The target is a DUF7716 domain-containing protein from Paracoccus zhejiangensis.

Target sequence: MIISEVLADPTAYLWKDALFAEPVKPLTAETPCMVHDPNDVEDDELDLPNAVVEAGFDYVIAMQTVQSIVENARLQGRGDSLEDRLRALNFYLENDAFITF

Starting antibody Fv, with VH and VL each numbered sequentially: VH: DVQLQESGPSLVKPSQTLSLTCSVTGDSSTDNDLSWIRKFPGNRLEYMGYVDFARRTGYNPSLKSRISITRDTSKNQYYLDLNSVTTEDTATYYCANEWLDYWGQGTLVTVSA VL: DIVLTQSPATLSVTPGNSVSLSCRASQSVLYELHWYQQKSHESPRLLIKYASTLESGIPSRFSGSGSGTDFTLSINSVETEDFGMYFCQQSQQRPWTFGGGTKLEIK

Predicted structure:
Amino acid sequence: MIISEVLADPTAYLWKDALFAEPVKPLTAETPCMVHDPNDVEDDELDLPNAVVEAGFDYVIAMQTVQSIVENARLQGRGDSLEDRLRALNFYLENDAFITF
Amino acid sequence: DVQLQESGPSLVKPSQTLSLTCSVTGDSSTDNDLSWIRKFPGNRLEYMGYVDFARRTGYNPSLKSRISITRDTSKNQYYLDLNSVTTEDTATYYCANEWLDYWGQGTLVTVSA
Amino acid sequence: DIVLTQSPATLSVTPGNSVSLSCRASQSVLYELHWYQQKSHESPRLLIKYASTLESGIPSRFSGSGSGTDFTLSINSVETEDFGMYFCQQSQQRPWTFGGGTKLEIK
């Protein structure tokens, strides 16, 4: 899947799952990703689910946090566009803080 | 349901390291992002820091380099180490998930000679 | 650090009356302001997130308002089970900080 599909409706995903993505900075709408149970780990040495390792993805952030980022944007009157949601996500990943629009 | 439980010593001597464990059970086994918070006598709360799934950390600058938060994925446990404690570190210590919507019961740690 | 100042420190109320608790931030926290209740011998309980969103399972007599630097927690028709400590907390930037608390007690 791609980042824009996750950002279209973050609440369609379990809050306790995590976002994993192709290790690029910044993330783009077309960046390959998956939402996966981070504890679905068969190989203790890797600390990552096999599906994540096989895709070549890295941990990005918890889905609970993705949901919070989008809600923050929505409360500012800006959370309806994928462009704004993506900008908010990338800002949070870089700054450990919510964006101000 | 998520269940969080703190464990460790209730009494620590000054200059020693305070070491606590947070055990996570229940349906939130996938929530690997964990925070530590403490409540001092007099009801003041202090956010201490967090560790995420990738073992990235963010610590309160007030604790400087005294704090370490780590995790063990095989045990679904998280650890707090606070070095060089003083009586001012006497507090009830809580673990909570990253966004503080699930809290453990808390454990009182007294720092005294 | 963002300082959260809660007032009053203590609020005495007769059950059935309504109250408002204040939280003021030293700088804007947008809507990243959350309210917790802590009763004696219990852990903090999230009541309100993002200034005004009621957490699932919290009675509708609780409500929150405000944005930026000035926030209010309102309790309509206080019940005996509502007595305890109330804290605000900001998540706009690290380190996250708590207010000093308001004690709600029976008049």

All structures and binding outcomes described here are computed predictions, not measurements.

Would you agree that VH T30I + VL R94T gives a better predicted binder than the starting design? The prediction disagrees: it binds worse. VH residue 30 shifts from target Asn39 to Trp15. VL Thr94 still touches target Asp96 but cannot make the arginine's salt bridge. The lost charge pair is the likelier cause, though the two mutations come together.

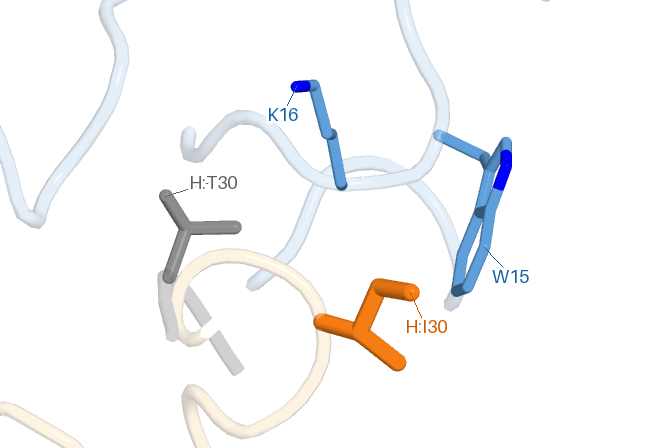
VH T30I near target Trp15 and Lys16, with the old binder laid onto the new pose, the old side chain gray, the new one orange and target residues blue. Only one of the repeated predictions is pictured each time, with dashes for its possible hydrogen bonds; some don't hold up in repeat predictions, and the text doesn't count them.

Does VH T30Y raise predicted binding? It doesn't; binding is flat. Like isoleucine, tyrosine trades target Asn39 for Trp15. That exchange seems harmless, which strengthens the suspicion that VL R94T caused the previous decline.

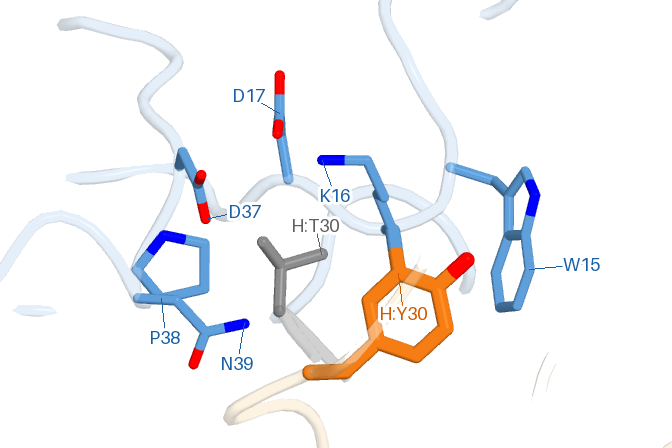
VH T30Y with target Trp15, Lys16, Asn39 and their neighbours.

Suppose VH R55S + VL S91F + VL Q92S is present: is this a poorer predicted binder? Yes, a far poorer one. VL Phe91 rests against target Phe98, but VH Ser55 loses the salt bridge to target Asp47, and VL Ser92 loses the hydrogen bond to Phe98's backbone. The added aromatic contact apparently cannot make up for these losses.

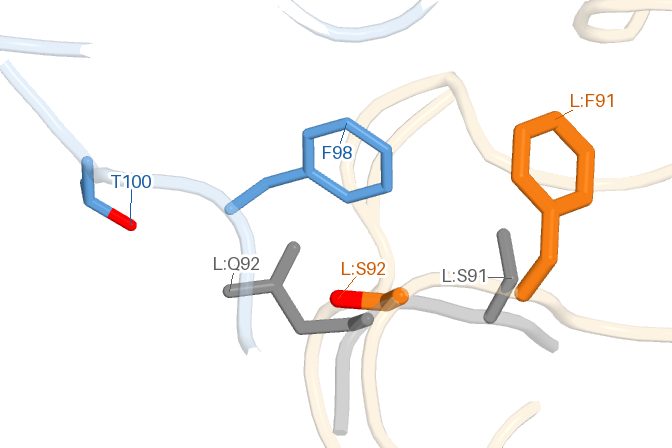
VL S91F + VL Q92S beside target Phe98 and Thr100.

Is it fair to call the VL Q92L variant a better predicted binder? No, it is about equal. Leucine's side chain cannot hydrogen-bond, but its backbone now bonds to that of target Phe98, and VH Thr73 gains a bond to target Asp47. These may offset the loss of the glutamine amide.

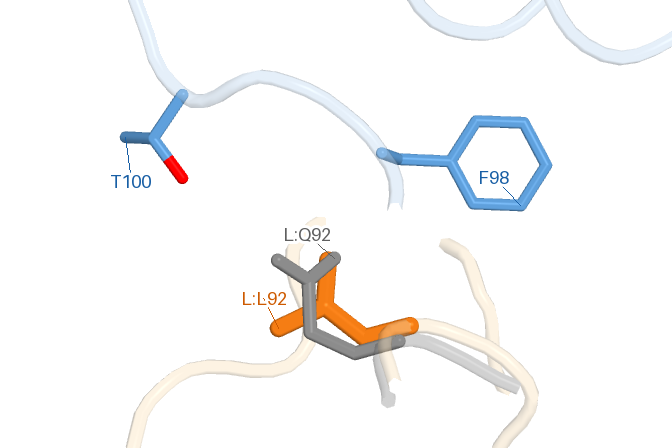
VL Q92L beside target Phe98 and Thr100.

Does VH R55H + VH R56F + VL E32Y strengthen computed binding? It doesn't; it lowers it sharply. Beforehand, VH Arg55 pairs with target Asp47, VH Arg56 touches target Tyr59 and bonds to Val60's backbone, and VL Glu32 bonds to target Asn72 while touching Phe98. The variant cannot be placed reliably on the target, so its contacts offer no explanation.

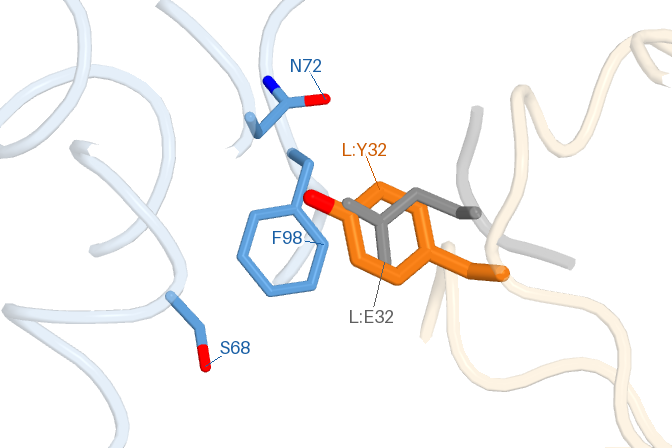
VL E32Y with target Ser68, Asn72 and Phe98.

With VH T30V + VL L30W, should we expect a poorer binder? No, it is predicted to be about as good as before. VH residue 30 lets go of target Asn39, while the large ring of VL Trp30 keeps the contact with target Thr100 and also reaches Gln76. The changes may cancel, or both may matter little. The starting design is still the current lead.

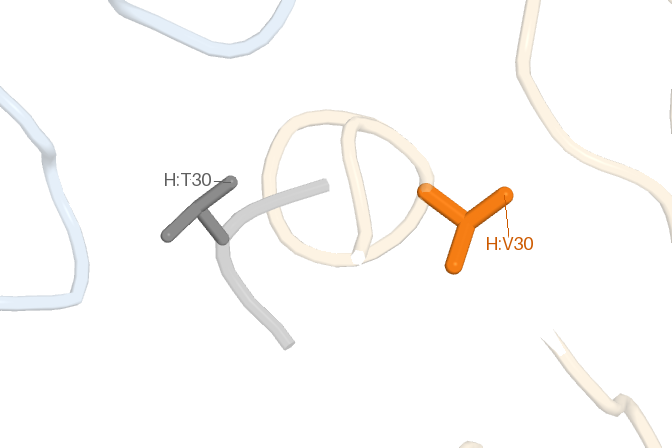
VH T30V, with the old binder laid onto the new pose and no target residue close enough to draw.

Would you agree that VH D33N is predicted to bind better than the current lead? You should: it does, and it becomes the current lead. Both aspartate and asparagine hydrogen-bond to target Tyr59, so the benefit may come from removing a negative charge that faces an acidic target. Elsewhere, VH Ser28's backbone bonds to target Asn39, VH Ser29 meets target Lys16, and VL Gln92 bonds to target Asn72.

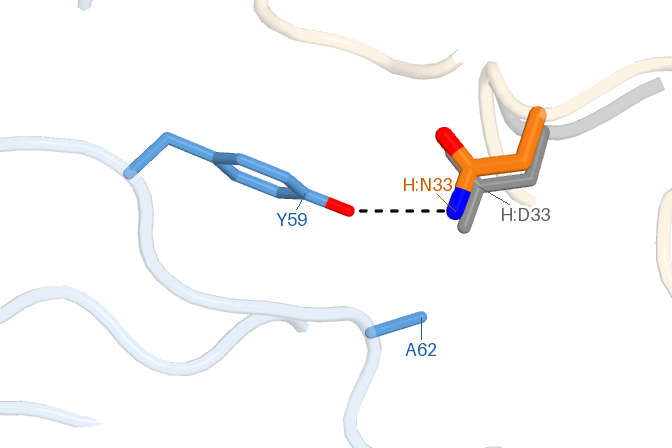
VH D33N with target Tyr59 and Ala62.

Does VL Y31L + VL Q92L raise predicted affinity? No, it lowers it. VL Leu31 touches target Leu75, as the tyrosine does, while VL Leu92 exchanges the bond to target Asn72 for a backbone bond with Phe98. Although VL Q92L is neutral on the starting design, the glutamine has a different partner here, so either the missing amide or the missing ring could be responsible.

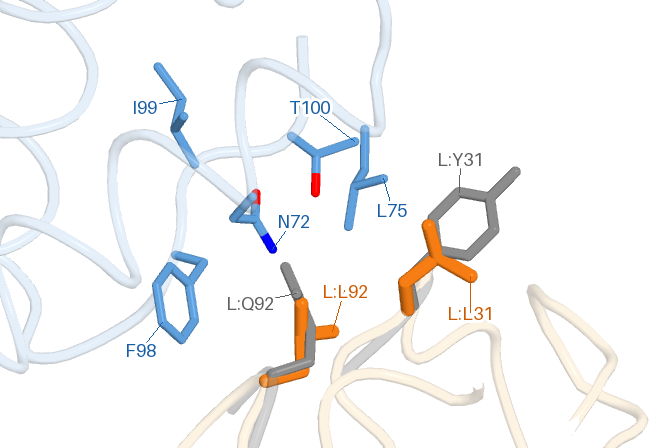
VL Y31L + VL Q92L with target Asn72, Leu75, Phe98, Ile99 and Thr100.

Suppose we add VH A54V + VH W99G: does the modelled binder become poorer? Yes, much poorer. VH residue 54 stays against target Tyr59. VH Trp99, however, lies across target Gln64, Thr65, Ser68 and Phe98 and bonds to Thr65, and glycine keeps none of this. The bonds from VH Asn33 to target Tyr59 and from VH Tyr50 to target Asp96 also vanish. Removing the broad indole ring probably leaves a gap that unsettles the interface.

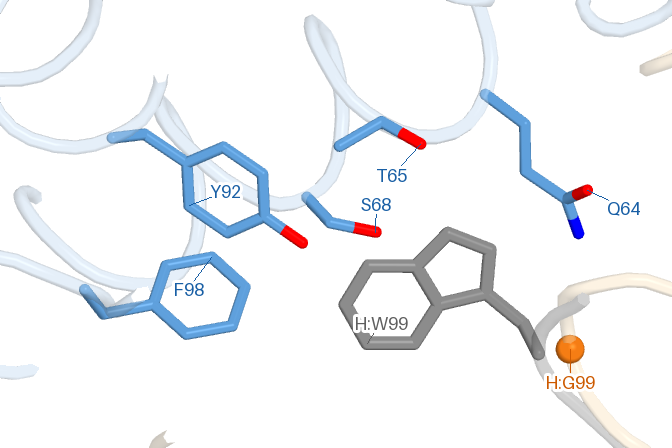
VH W99G with target Gln64, Thr65, Ser68, Tyr92 and Phe98.

Is the VH S29G + VH T30I + VH D101E variant a better predicted binder? It is, and all three mutations carry forward. VH residues 29 and 30 loosen their hold on target Lys16 and Asn39, and their loop loses hydrogen bonds to Asn39. VH Glu101 keeps the aspartate's bond to target Gln64, while VL Gln92 switches from target Asn72 to Phe98's backbone. These contacts do not clearly explain the gain, and no single mutation can take the credit.

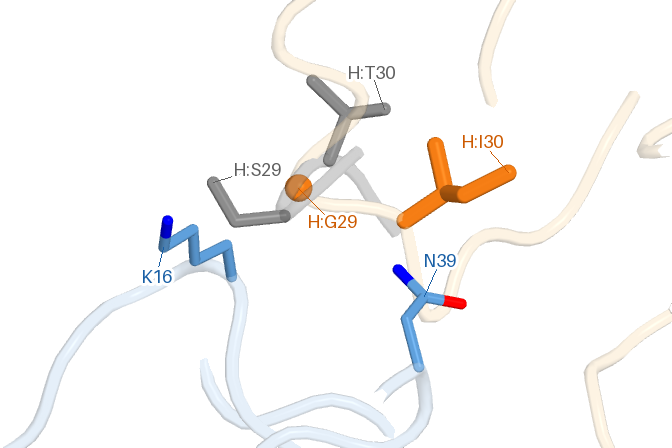
VH S29G + VH T30I near target Lys16 and Asn39.

Does VL L30V improve computed binding? No, binding stays level, and the leucine is kept. Both hydrophobic side chains touch target Gln76, so the smaller one seems sufficient. A new bond from VL Gln92 to target Thr100 brings no net benefit.

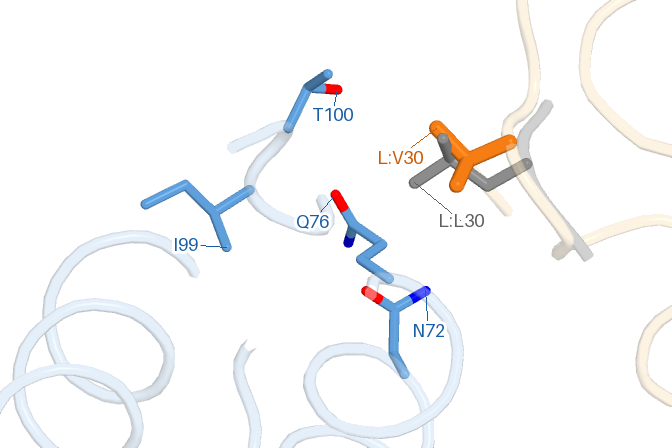
VL L30V with target Asn72, Gln76, Ile99 and Thr100.

Would VH D52E + VH R56K + VL Y31N make a poorer predicted binder? Yes, by a wide margin. VH Glu52 adds a hydrogen bond to target Tyr59, but VH Lys56 loses the arginine's contact with that ring and its bond to target Val60's backbone. VL Asn31 only grazes target Leu75, where the tyrosine rests. Lost packing plausibly outweighs the new bond, since lysine keeps arginine's charge but lacks its flat guanidinium group.

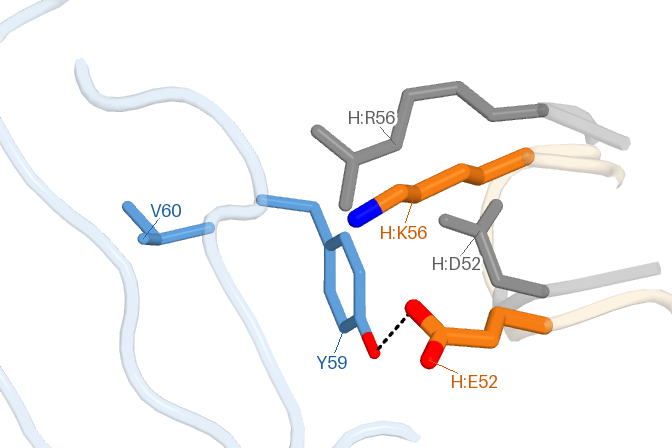
VH D52E + VH R56K beside target Tyr59 and Val60.

Would you agree that VH Y50L + VL W96F is predicted to beat the current lead? The prediction agrees, and both mutations are kept. Neither new side chain holds a contact with the target, and VH Tyr50's bond to target Asp96 disappears. However, VL Gln93 now touches target Ala97, and VL Arg94 gains a backbone bond with Asp96. The smaller residues may let CDR-L3 settle against this target loop, though their separate effects are unknown.

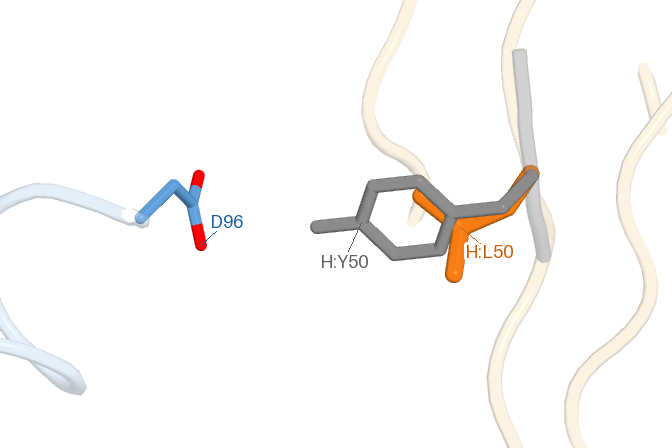
VH Y50L near target Asp96.

Does VH D52V + VH W99Y + VL Q92Y raise predicted binding? It doesn't; it lowers it greatly. VH Tyr99 bonds to target Thr65 and Tyr92 but gives up the tryptophan's packing against Gln64 and Phe98. VH residues 52, 54 and 56 all leave target Tyr59, with VH Arg56 turning from target Val60 to Asp58. VL Tyr92 bonds to target Thr100. Again, new polar contacts seem a poor exchange for lost packing.

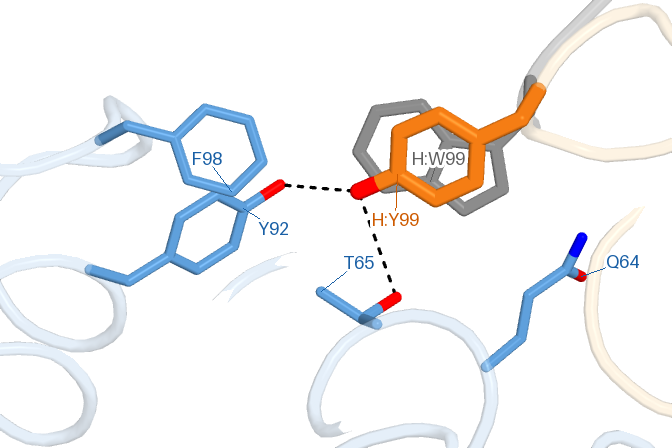
VH W99Y with target Gln64, Thr65, Tyr92 and Phe98.

Suppose VH W99S comes alone: is a poorer binder expected? Yes, the prediction is poorer. Serine keeps none of the tryptophan's contacts with target Gln64, Thr65, Tyr92 and Phe98. VH Glu101 also loses target Gln64, and VH Asp52 loses target Tyr59. This round isolates the position and suggests that the ring both covers target surface and steadies other contacts.

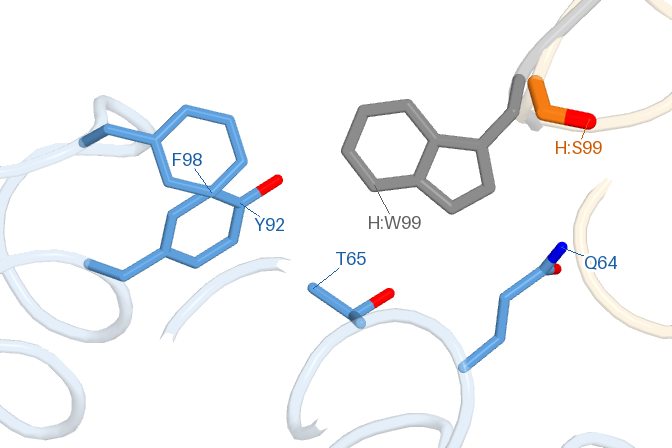
VH W99S with target Gln64, Thr65, Tyr92 and Phe98.

Would you agree that the VH I30L variant is a better predicted binder than the current lead? The prediction disagrees: it is about equal, and the isoleucine stays. In CDR-H1, VH Ile30 rests against target Trp15, whereas leucine, the same size but branched farther from the backbone, only brushes Trp15 and Lys16. Close packing here seems to matter little, in keeping with this position's earlier tolerance of tyrosine and valine.

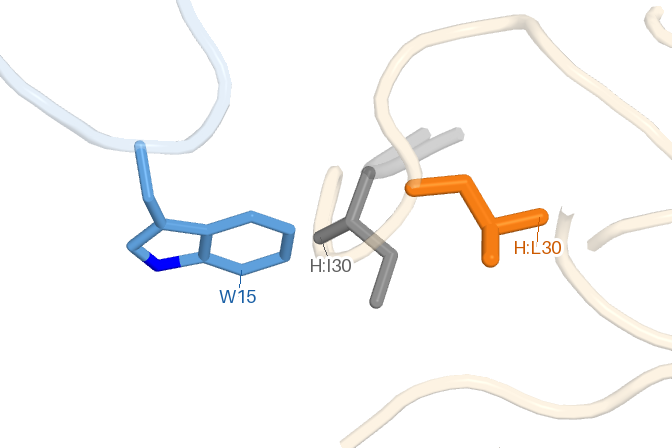
VH I30L beside target Trp15.

Does VH E101D + VL Q92L raise predicted binding? It doesn't; it lowers it. VH Asp101 still bonds to target Gln64, and VL Leu92 keeps the backbone bond with target Phe98 but loses the side-chain one. VH Asp52 leaves target Tyr59, while contacts appear at target Lys16 and Thr100. The shorter acid, the missing amide or both may account for the decline.

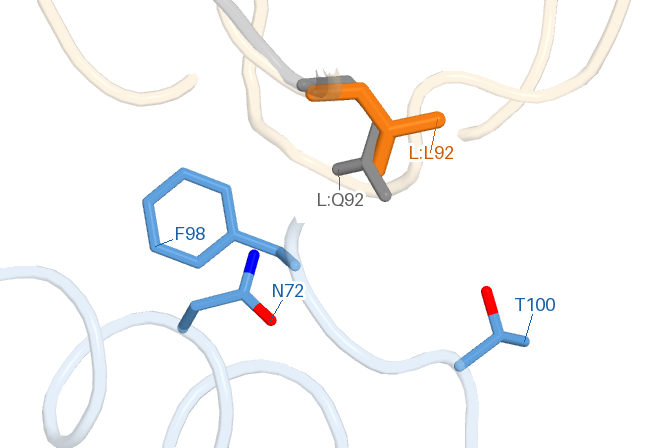
VL Q92L with target Asn72, Phe98 and Thr100.

The best design overall carries VH S29G + VH T30I + VH D33N + VH Y50L + VH D101E + VL W96F. It is predicted to bind far better than the starting design, and its interface is modelled with confidence.

Final sequence: VH: DVQLQESGPSLVKPSQTLSLTCSVTGDSGIDNNLSWIRKFPGNRLEYMGLVDFARRTGYNPSLKSRISITRDTSKNQYYLDLNSVTTEDTATYYCANEWLEYWGQGTLVTVSA VL: DIVLTQSPATLSVTPGNSVSLSCRASQSVLYELHWYQQKSHESPRLLIKYASTLESGIPSRFSGSGSGTDFTLSINSVETEDFGMYFCQQSQQRPFTFGGGTKLEIK

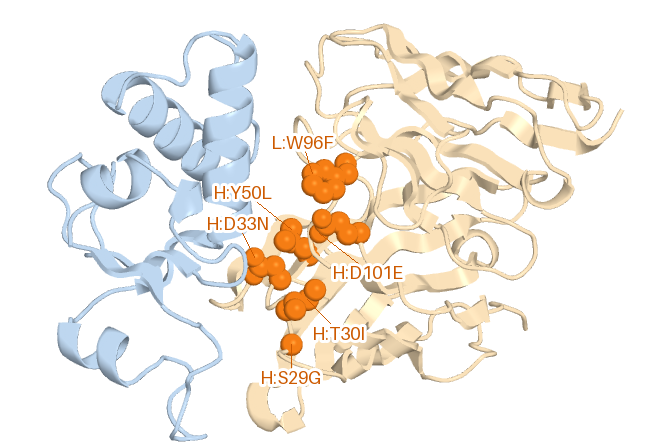
The whole final complex, with the target pale blue, the binder pale orange and the side chains that differ from the start as orange spheres.

So what does this target want from a binder? The predictions favor a tryptophan at VH 99 in CDR-H3, covering target Gln64, Thr65, Tyr92 and Phe98. They also favor a CDR-H2 that closes around target Tyr59, with VH Phe53 reaching target Phe20, Pro38 and Leu48, and arginines at VH 55 and 56 engaging target Asp47 and Val60's backbone. At VH 33, a neutral amide suits target Tyr59 better than an acid. On the VL side, the better models keep Tyr31 against target Leu75, Glu32 bonded to target Asn72, Gln92 bonded to target Phe98's backbone and Arg94 paired with target Asp96, though most of this evidence comes from combined mutations.

Glycine at VH 29, isoleucine at VH 30 and glutamate at VH 101 are favored as a group, as are the smaller hydrophobic side chains at VH 50 and VL 96. Position 30 in either chain tolerates a range of sizes. The predictions argue against shrinking VH Trp99, replacing the interface arginines, or trading established packing for a new hydrogen bond.